Designing an antibody against acylphosphatase

The surface this antibody covered on acylphosphatase was one face of a helix, the strand beside it and the loop residues at either end of that strand. It mixed small nonpolar side chains and a tyrosine with charges of both signs. All the structures and binding outcomes here were predicted by computer, and none was measured.

The target sequence: MNIPTVRYVVRFHGEVQGVGFRANALSQSAGLAVRGFVRNESDGSVQLDVVGVERDLRELVARIEASMKPNIDYQETEKLPSEDRPDEFRIRFS

The starting antibody Fv: VH: EVQLVQSGAEVKKPGSSVKVSCKASGGTFRKLLFSWVRQAPGQGLEWMGAIFLIRGTTNYAQKFQGRVTITADESTSTAYMELSSLRSEDTAVYYCARTEMMVFSEIYWGQGTLVTVSS VL: NFMLTQPHSVSESPGKTVTISCTRSSGSIEYSDVQWYQQRPGSAPTTVIYEDDFRPSGVPDRFSGSIDSSSNSASLTISGLKTEDEADYYCQSYERRSYPWIFGGGTKLTVL

The two are predicted to dock like this:
Amino acid sequence: MNIPTVRYVVRFHGEVQGVGFRANALSQSAGLAVRGFVRNESDGSVQLDVVGVERDLRELVARIEASMKPNIDYQETEKLPSEDRPDEFRIRFS
Amino acid sequence: EVQLVQSGAEVKKPGSSVKVSCKASGGTFRKLLFSWVRQAPGQGLEWMGAIFLIRGTTNYAQKFQGRVTITADESTSTAYMELSSLRSEDTAVYYCARTEMMVFSEIYWGQGTLVTVSS
Amino acid sequence: NFMLTQPHSVSESPGKTVTISCTRSSGSIEYSDVQWYQQRPGSAPTTVIYEDDFRPSGVPDRFSGSIDSSSNSASLTISGLKTEDEADYYCQSYERRSYPWIFGGGTKLTVL
């Protein structure tokens, strides 16, 4: 049986840009089968857009929250249908 | 330890207002979302509105728009719900509930405040 | 907005298993979180399931939550029923954000 995948679009708010947030998010994905990207947004937030098994996505978000707790005021998660993506998770600049 | 302690029961006349308080401990107060939910005798749970202090937003259920005001005082770690123009059908137990806007954040409930509206 | 529909009542014998359904009228239930609350007579609600299938600390593992996307429903399953489980149970969800909160109508569980 294939375990279904989903897409999370997570927007982190707070003092999250210019503090190593995206590099930390990449590091926190170690051992998780997630695909997608993390990107600074023009409104000052950081967007995480990832596909994977939902438990892996929740674990990634939890690791980011724990590691960046002083910088995060809150986050908003949107769950979306899965989509095909390259087998990579990377920082995006645009 | 998370605790939500609400103000005591109140008896009110029709046409008056009531303001229920909810003092929170545990967590960082300004980062919490507070919801207010009421329950009329023998009835289900009914959402009234919420305040999210750090985002600076309040949202009210359509049914209560214009009669409910939800506020918070960070210095006392207390959320408030005020309901005006009370009617007998506003007799209910009023609950506050809170959560963090993070993953794996459960919802905690206050003990409830009985508000009785009678002539 | 959407509605959450629960059976009005369910009953089952001690030691058995009961499942309480919560059906969402529009929009997909799998793309927002579902909470379950237990309310004993005269008491405040307490959370027994949050984020679809997680248990708060202190909630027995005989309580479980699940989502069925094909029927657009959530379920609370209580195995090994005890008389202390006799209570009202409410499901709750939201559109795509943390509010507005939408509650199901509640289900009275009787343990006979």
């Amino acid at each position: 049986m294939n375990i279904p995948t989903v897409r999370y679009v997570v927007r982190f708010h707070g003092e999250v840009q210019g503090v190593g947030f995206r590099a930390n998010a990449l590091s926190q994905s170690a051992g998780l089968a997630v695909r997608g990207f993390v990107r600074n947004e023009s409104d000052g937030s950081v967007q995480l857009d990832v596909v994977g098994v939902e438990r892996d996505l929740r674990e990634l978000v939890a690791r980011i929250e724990a590691s960046m707790k002083p910088n995060i005021d809150y986050q908003e998660t949107e769950k979306l249908p899965s989509e095909d993506r390259p087998d990579e998770f990377r920082i995006r600049f645009s | 330890e998370v605790q939500l302690v609400q103000s005591g029961a109140e008896v009110k006349k029709p046409g008056s207002s009531v303001k229920v308080s909810c003092k929170a401990s545990g967590g960082t107060f300004r980062k919490l979302l507070f919801s207010w939910v009421r329950q009329a005798p023998g009835q289900g749970l009914e959402w009234m509105g919420a305040i999210f202090l750090i985002r600076g937003t309040t949202n009210y259920a359509q049914k209560f728009q214009g009669r409910v005001t939800i506020t918070a005082d960070e210095s006392t770690s207390t959320a408030y719900m005020e309901l005006s123009s009370l009617r007998s059908e506003d007799t209910a137990v009023y609950y506050c509930a809170r959560t963090e806007m993070m993953v794996f954040s459960e919802i905690y409930w206050g003990q409830g405040t009985l508000v009785t509206v009678s002539s | 907005n959407f509605m959450l529909t629960q059976p009005h009542s369910v009953s089952e014998s001690p030691g058995k298993t009961v499942t309480i359904s919560c059906t969402r009228s529009s929009g997909s239930i799998e793309y927002s979180d579902v909470q379950w609350y237990q309310q004993r007579p005269g008491s405040a609600p307490t959370t027994v399931i949050y984020e679809d299938d997680f248990r708060p600390s202190g909630v027995p593992d005989r309580f479980s939550g699940s989502i069925d996307s094909s029927s657009n429903s959530a379920s609370l399953t209580i195995s090994g029923l005890k008389t202390e489980d006799e209570a009202d149970y409410y499901c709750q969800s939201y559109e795509r954000r943390s509010y507005p909160w939408i509650f199901g109508g509640g289900t009275k569980l009787t343990v006979l």

Binder residues are marked HC for the heavy chain or LC for the light chain, and unmarked residues belong to the target. Numbering runs sequentially along each chain. Every step was built on, and compared with, the best design so far, which we will call the baseline.

1. We begin with LC R96G, in CDR-L3, where the arginine lay against the target's Glu78 and formed a salt bridge with it. Predicted binding after the mutation was essentially unchanged, so the baseline stayed. Glycine made no lasting contact, which suggests that this salt bridge had contributed little.

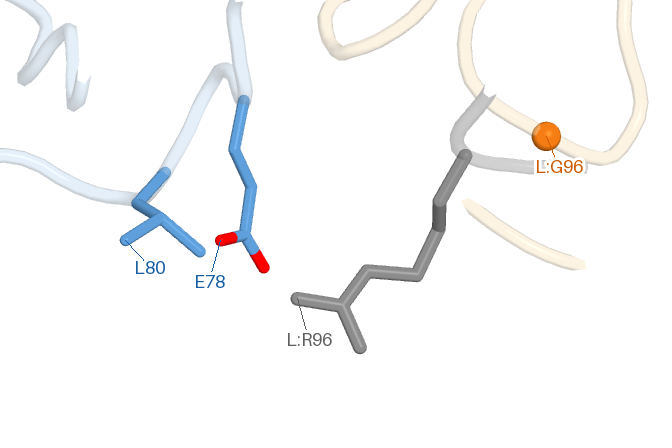
LC R96G is shown near target Glu78 and Leu80, with the old side chain in gray, the new residue in orange and the target residues in blue. Here and below, any dashes link polar atoms that lie close in one sampled model; the description keeps to bonds found in a majority of the models.

2. HC M101Q changed a CDR-H3 methionine whose backbone was hydrogen-bonded to the backbone of Gln75. The prediction placed it below the baseline, and it was dropped. Glutamine kept the same bond, so the contacts do not explain the loss. Perhaps a polar amide suited these surroundings less well than a nonpolar side chain.

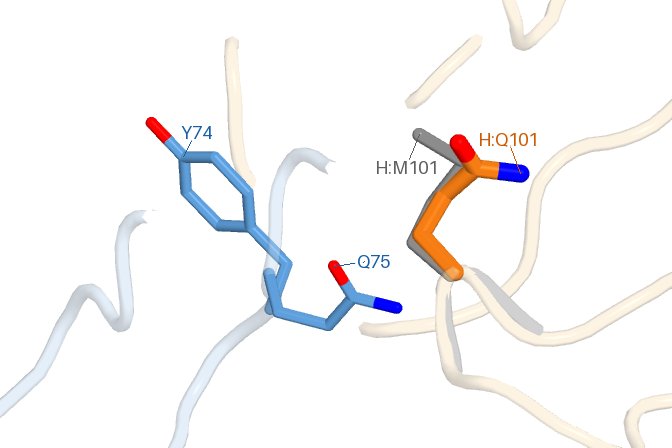
HC M101Q is shown with target Tyr74 and Gln75.

3. Next came HC V103D + LC Y31W + LC R96I. HC Val103 sat on Val61 and Ala62 of the helix, with a backbone hydrogen bond to Glu65. LC Tyr31 covered Lys79, Leu80 and Pro81, and LC Arg96 paired with Glu78. The combination was predicted to be strongly unfavorable for binding and was discarded. The variant could not be placed reliably on the target. An aspartate facing a nonpolar patch, close to Glu65, is a plausible culprit, but no mutation was isolated.

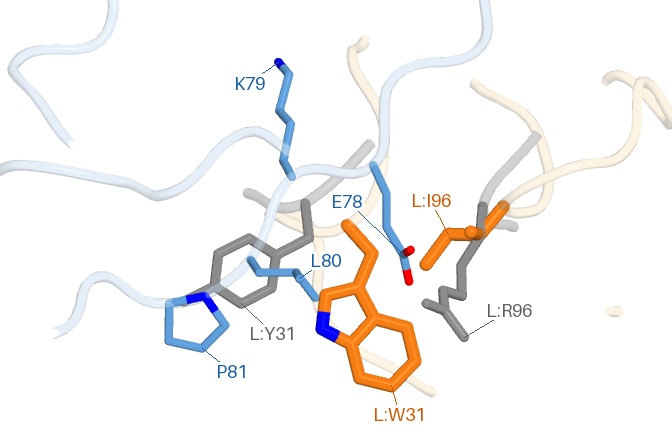
LC Y31W + LC R96I are shown with target Glu78, Lys79, Leu80 and Pro81, the variant superimposed on the earlier design's pose.

4. This step combined HC K31V + HC V103K + HC F104Y. HC Lys31 touched Asp73 and hydrogen-bonded to the backbone of Ile72, HC Val103 held its place on the helix, and HC Phe104 leaned on Arg58 and Ala62. The complex was expected to form far less readily, and the baseline stood. The antibody shifted to another pose, in which HC Val31 had no stable partner, HC Lys103 grazed Gly18 and Val19, and HC Tyr104 grazed Gly18. Suspicion again fell on a charge at HC position 103, though the accompanying mutations clouded the case.

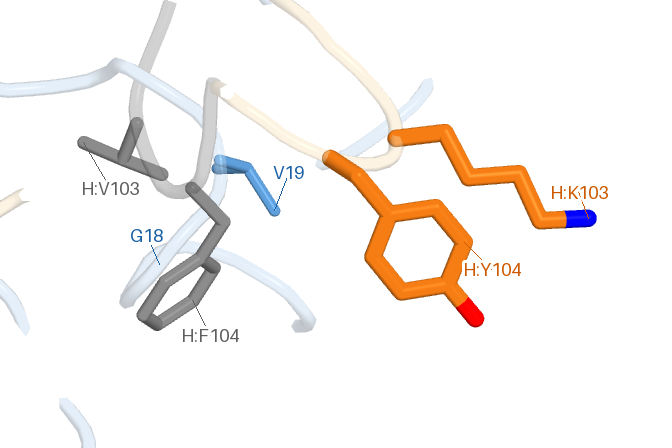
HC V103K + HC F104Y are shown with target Gly18 and Val19, the old binder superimposed on the new pose.

5. Then came HC K31H + HC F52V + LC E51D. HC Lys31 met Ile72 and Asp73, HC Phe52 rested on Tyr74, and LC Glu51 held Arg58 through a salt bridge and a backbone hydrogen bond. With these installed, the antibody was modelled as a far inferior binder and was set aside. Histidine touched Asp73 and bonded to its backbone, valine lost Tyr74, and aspartate kept only the backbone bond to Arg58. Shortening two contacting side chains together may have been costly, but the blame cannot be divided.

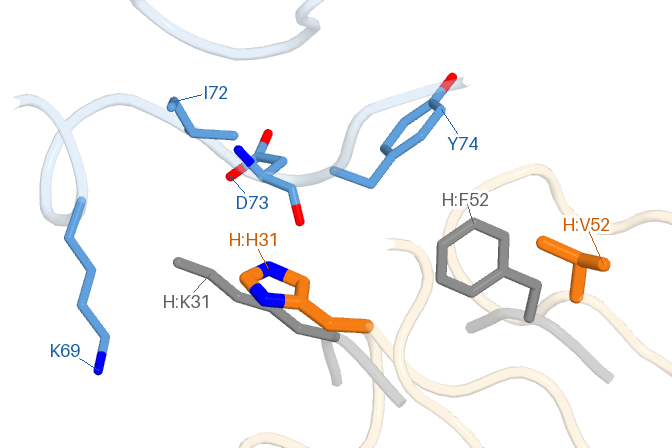
HC K31H + HC F52V are shown with target Lys69, Ile72, Asp73 and Tyr74.

6. LC D52N removed the charge from a CDR-L2 aspartate that paired with Lys79 and lay close to the target's Glu54. The antibody was now predicted to bind more avidly, and it became the baseline. Asparagine only brushed Arg58 and Lys79. Relieving the repulsion between two acids was probably worth more than the lost salt bridge.

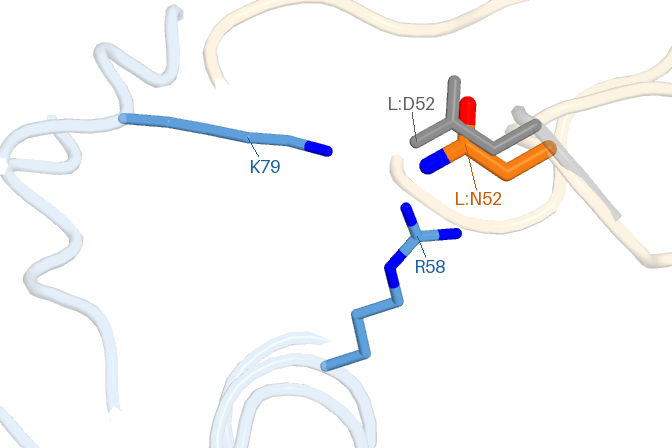
LC D52N is shown with target Arg58 and Lys79.

7. HC F104Y, now alone, added a hydroxyl to the ring lying on Arg58 and Ala62. Computed binding afterward was about the same, so phenylalanine stayed. Tyrosine kept both contacts, and HC Val103 picked up one with Arg58. Either ring apparently served, which made this mutation an unlikely sole cause of the loss in step 4.

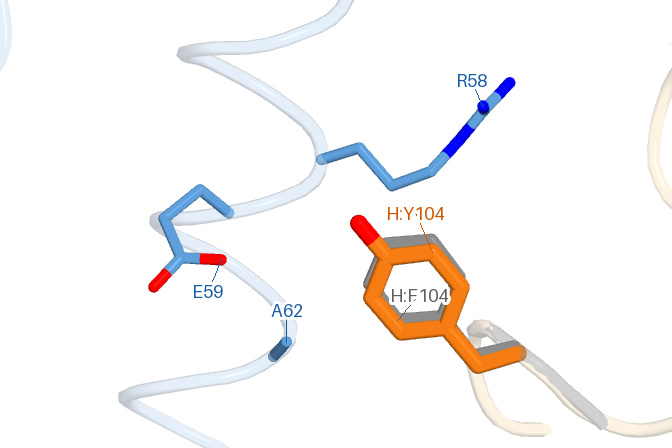
HC F104Y is shown with target Arg58, Glu59 and Ala62.

8. LC R97P replaced a CDR-L3 arginine that had no consistent contact with the target. The prediction put it level with the baseline, and it was not adopted. Proline settled against Glu76 and HC Met101 reached Tyr74, but these additions seemed to bring little net benefit.

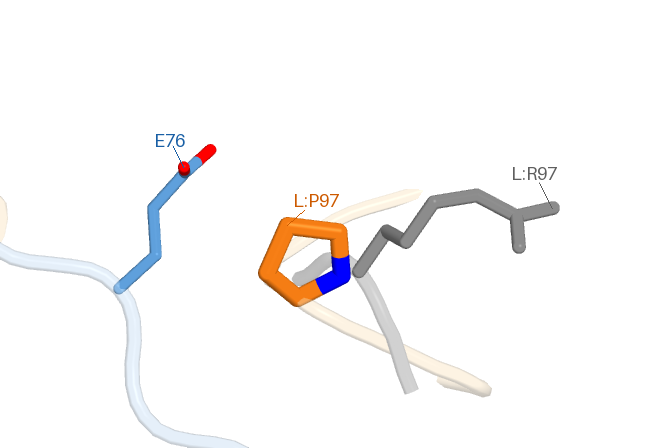
LC R97P is shown with target Glu76.

9. HC I54R altered a CDR-H2 isoleucine that lay across Asp73 and Tyr74. It was neutral for predicted binding, and isoleucine remained. Arginine preserved both contacts and added a salt bridge to Asp73, while HC Lys31 lost its hydrogen bond to Ile72. The gain and the loss may have cancelled.

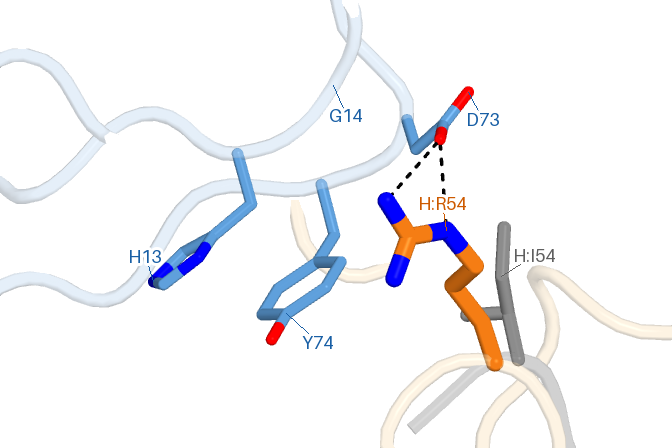
HC I54R is shown with target His13, Gly14, Asp73 and Tyr74.

10. Next door, HC R55L replaced an arginine that rested on Tyr74 and formed a salt bridge with Glu76. The complex was predicted to form much less readily, and the mutation was rejected. Leucine still touched Tyr74 but could not pair with Glu76, and HC Lys31 lost a salt bridge to Asp73. Nonpolar contact alone seemed insufficient on this acidic stretch of strand.

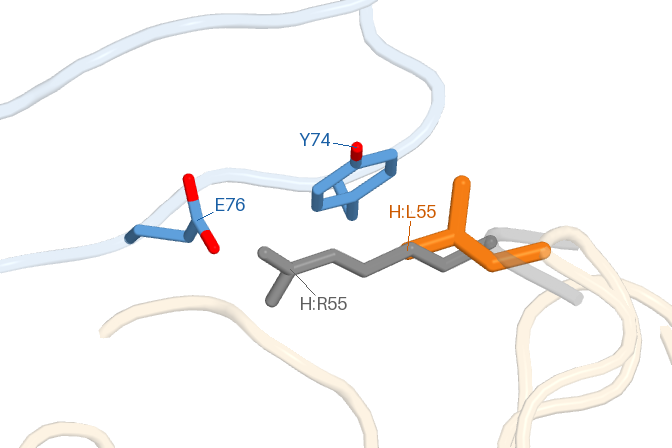
HC R55L is shown with target Tyr74 and Glu76.

11. HC F52L exchanged the aromatic ring against Tyr74 for a branched side chain. With leucine installed, the antibody was modelled as an equivalent binder, and the baseline held. Leucine lost Tyr74, and HC Lys31 lost its bridge to Asp73, while HC Met101 gained contact with Tyr74 and LC Arg97 with Glu76. The ring looked dispensable, perhaps because other residues compensated, so losing its contact probably did not explain step 5 by itself.

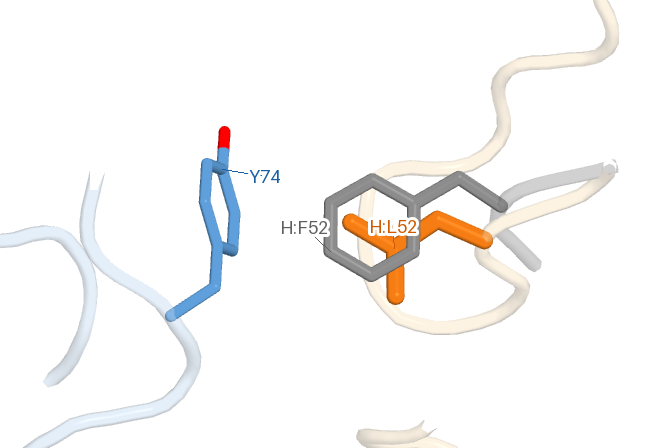
HC F52L is shown with target Tyr74.

12. HC R55T put a small polar residue in place of the arginine spanning Tyr74 and Glu76. The antibody was expected to bind far less avidly, so arginine stayed. Threonine kept only Tyr74, and HC Lys31 again lost its bridge to Asp73. New salt bridges, from HC Arg30 to Asp73 and LC Arg97 to Glu76, did not rescue it. Together with the leucine result, this suggested that the charge had to come from HC position 55 itself.

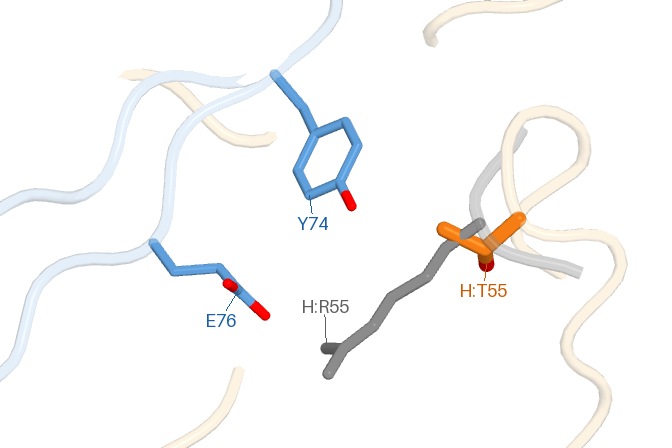
HC R55T is shown with target Tyr74 and Glu76.

13. HC V103I added one carbon to the valine that sat on Val61 and Ala62 and bonded through its backbone to Glu65. Predicted binding improved, and this became the baseline. Isoleucine retained those contacts and also pressed against Arg58 and Glu65. It probably covered the helix face more fully while staying nonpolar, unlike the charged residues tried there earlier.

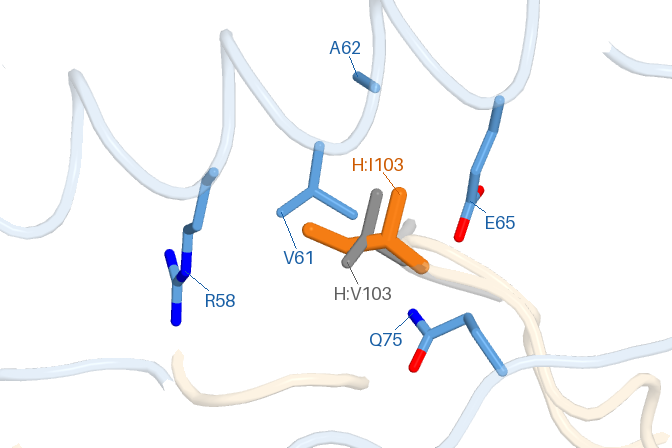
HC V103I is shown with target Arg58, Val61, Ala62, Glu65 and Gln75.

14. This step joined HC F34I + HC T99R + LC R97P. Neither HC residue had a persistent target contact, while LC Arg97, in this baseline, paired with Glu78. The prediction placed the trio above the baseline, and all three were carried forward. Proline lay against Glu76, and the new HC residues still made no lasting contact. Proline alone had been neutral on an earlier baseline, so the contacts do not explain the gain. An indirect effect on loop shape or overall charge is possible.

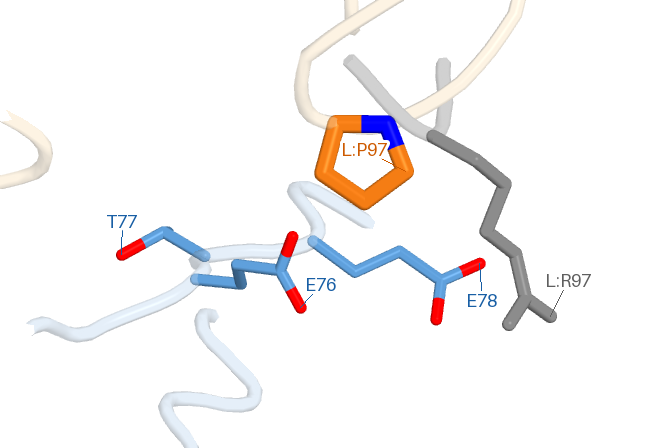
LC R97P is shown with target Glu76, Thr77 and Glu78.

15. LC P97Y replaced that proline on Glu76 with a large aromatic residue. It was computed to be neutral for binding, and proline stayed. Tyrosine spread across Glu76, Thr77 and Glu78, and HC Met101 reached Tyr74. Covering more of this polar stretch apparently added little.

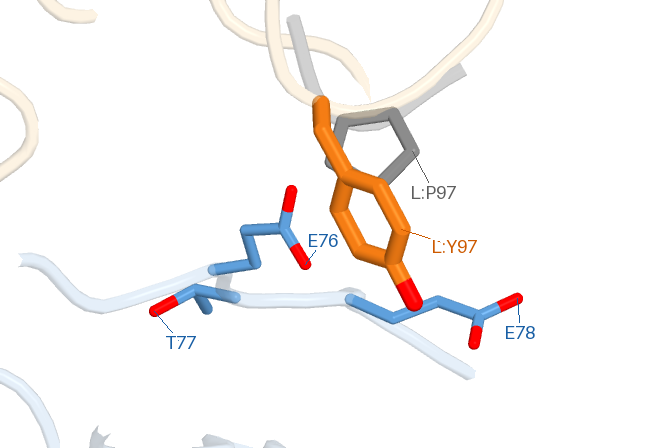
LC P97Y is shown with target Glu76, Thr77 and Glu78.

The best design overall came from step 14. It carried HC F34I + HC T99R + HC V103I + LC D52N + LC R97P, and it was predicted to bind far better than the starting antibody, through a confidently modelled interface.

Its sequence: VH: EVQLVQSGAEVKKPGSSVKVSCKASGGTFRKLLISWVRQAPGQGLEWMGAIFLIRGTTNYAQKFQGRVTITADESTSTAYMELSSLRSEDTAVYYCARREMMIFSEIYWGQGTLVTVSS VL: NFMLTQPHSVSESPGKTVTISCTRSSGSIEYSDVQWYQQRPGSAPTTVIYENDFRPSGVPDRFSGSIDSSSNSASLTISGLKTEDEADYYCQSYERPSYPWIFGGGTKLTVL

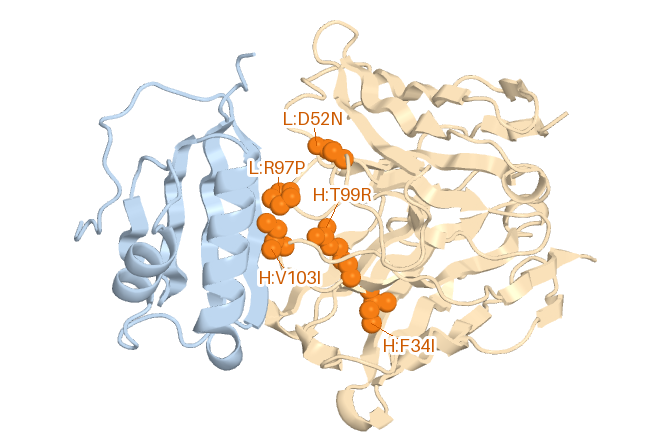
The whole final complex is shown with the target in pale blue, the binder in pale orange and the side chains that differ from the start as orange spheres.

So what did this target want from a binder? On the helix, the predictions favored a branched nonpolar side chain at HC position 103, with isoleucine ahead of valine, beside either phenylalanine or tyrosine at HC position 104. On the strand, they favored HC Arg55, reaching across Tyr74 to Glu76, and methionine over glutamine at HC position 101, whose backbone paired with Gln75. Near the target's Glu54, they preferred neutral LC Asn52 to an acid. They also favored HC Ile34, HC Arg99 and LC Pro97 as a set.

HC positions 52 and 54 and LC positions 96 and 97 tolerated the single mutations tried, and extra contacts there brought no predicted gain by themselves. The changes to avoid were removing the positive charge at HC position 55 and, on the less direct evidence of combined mutations, placing a charge of either sign against Val61 and Ala62.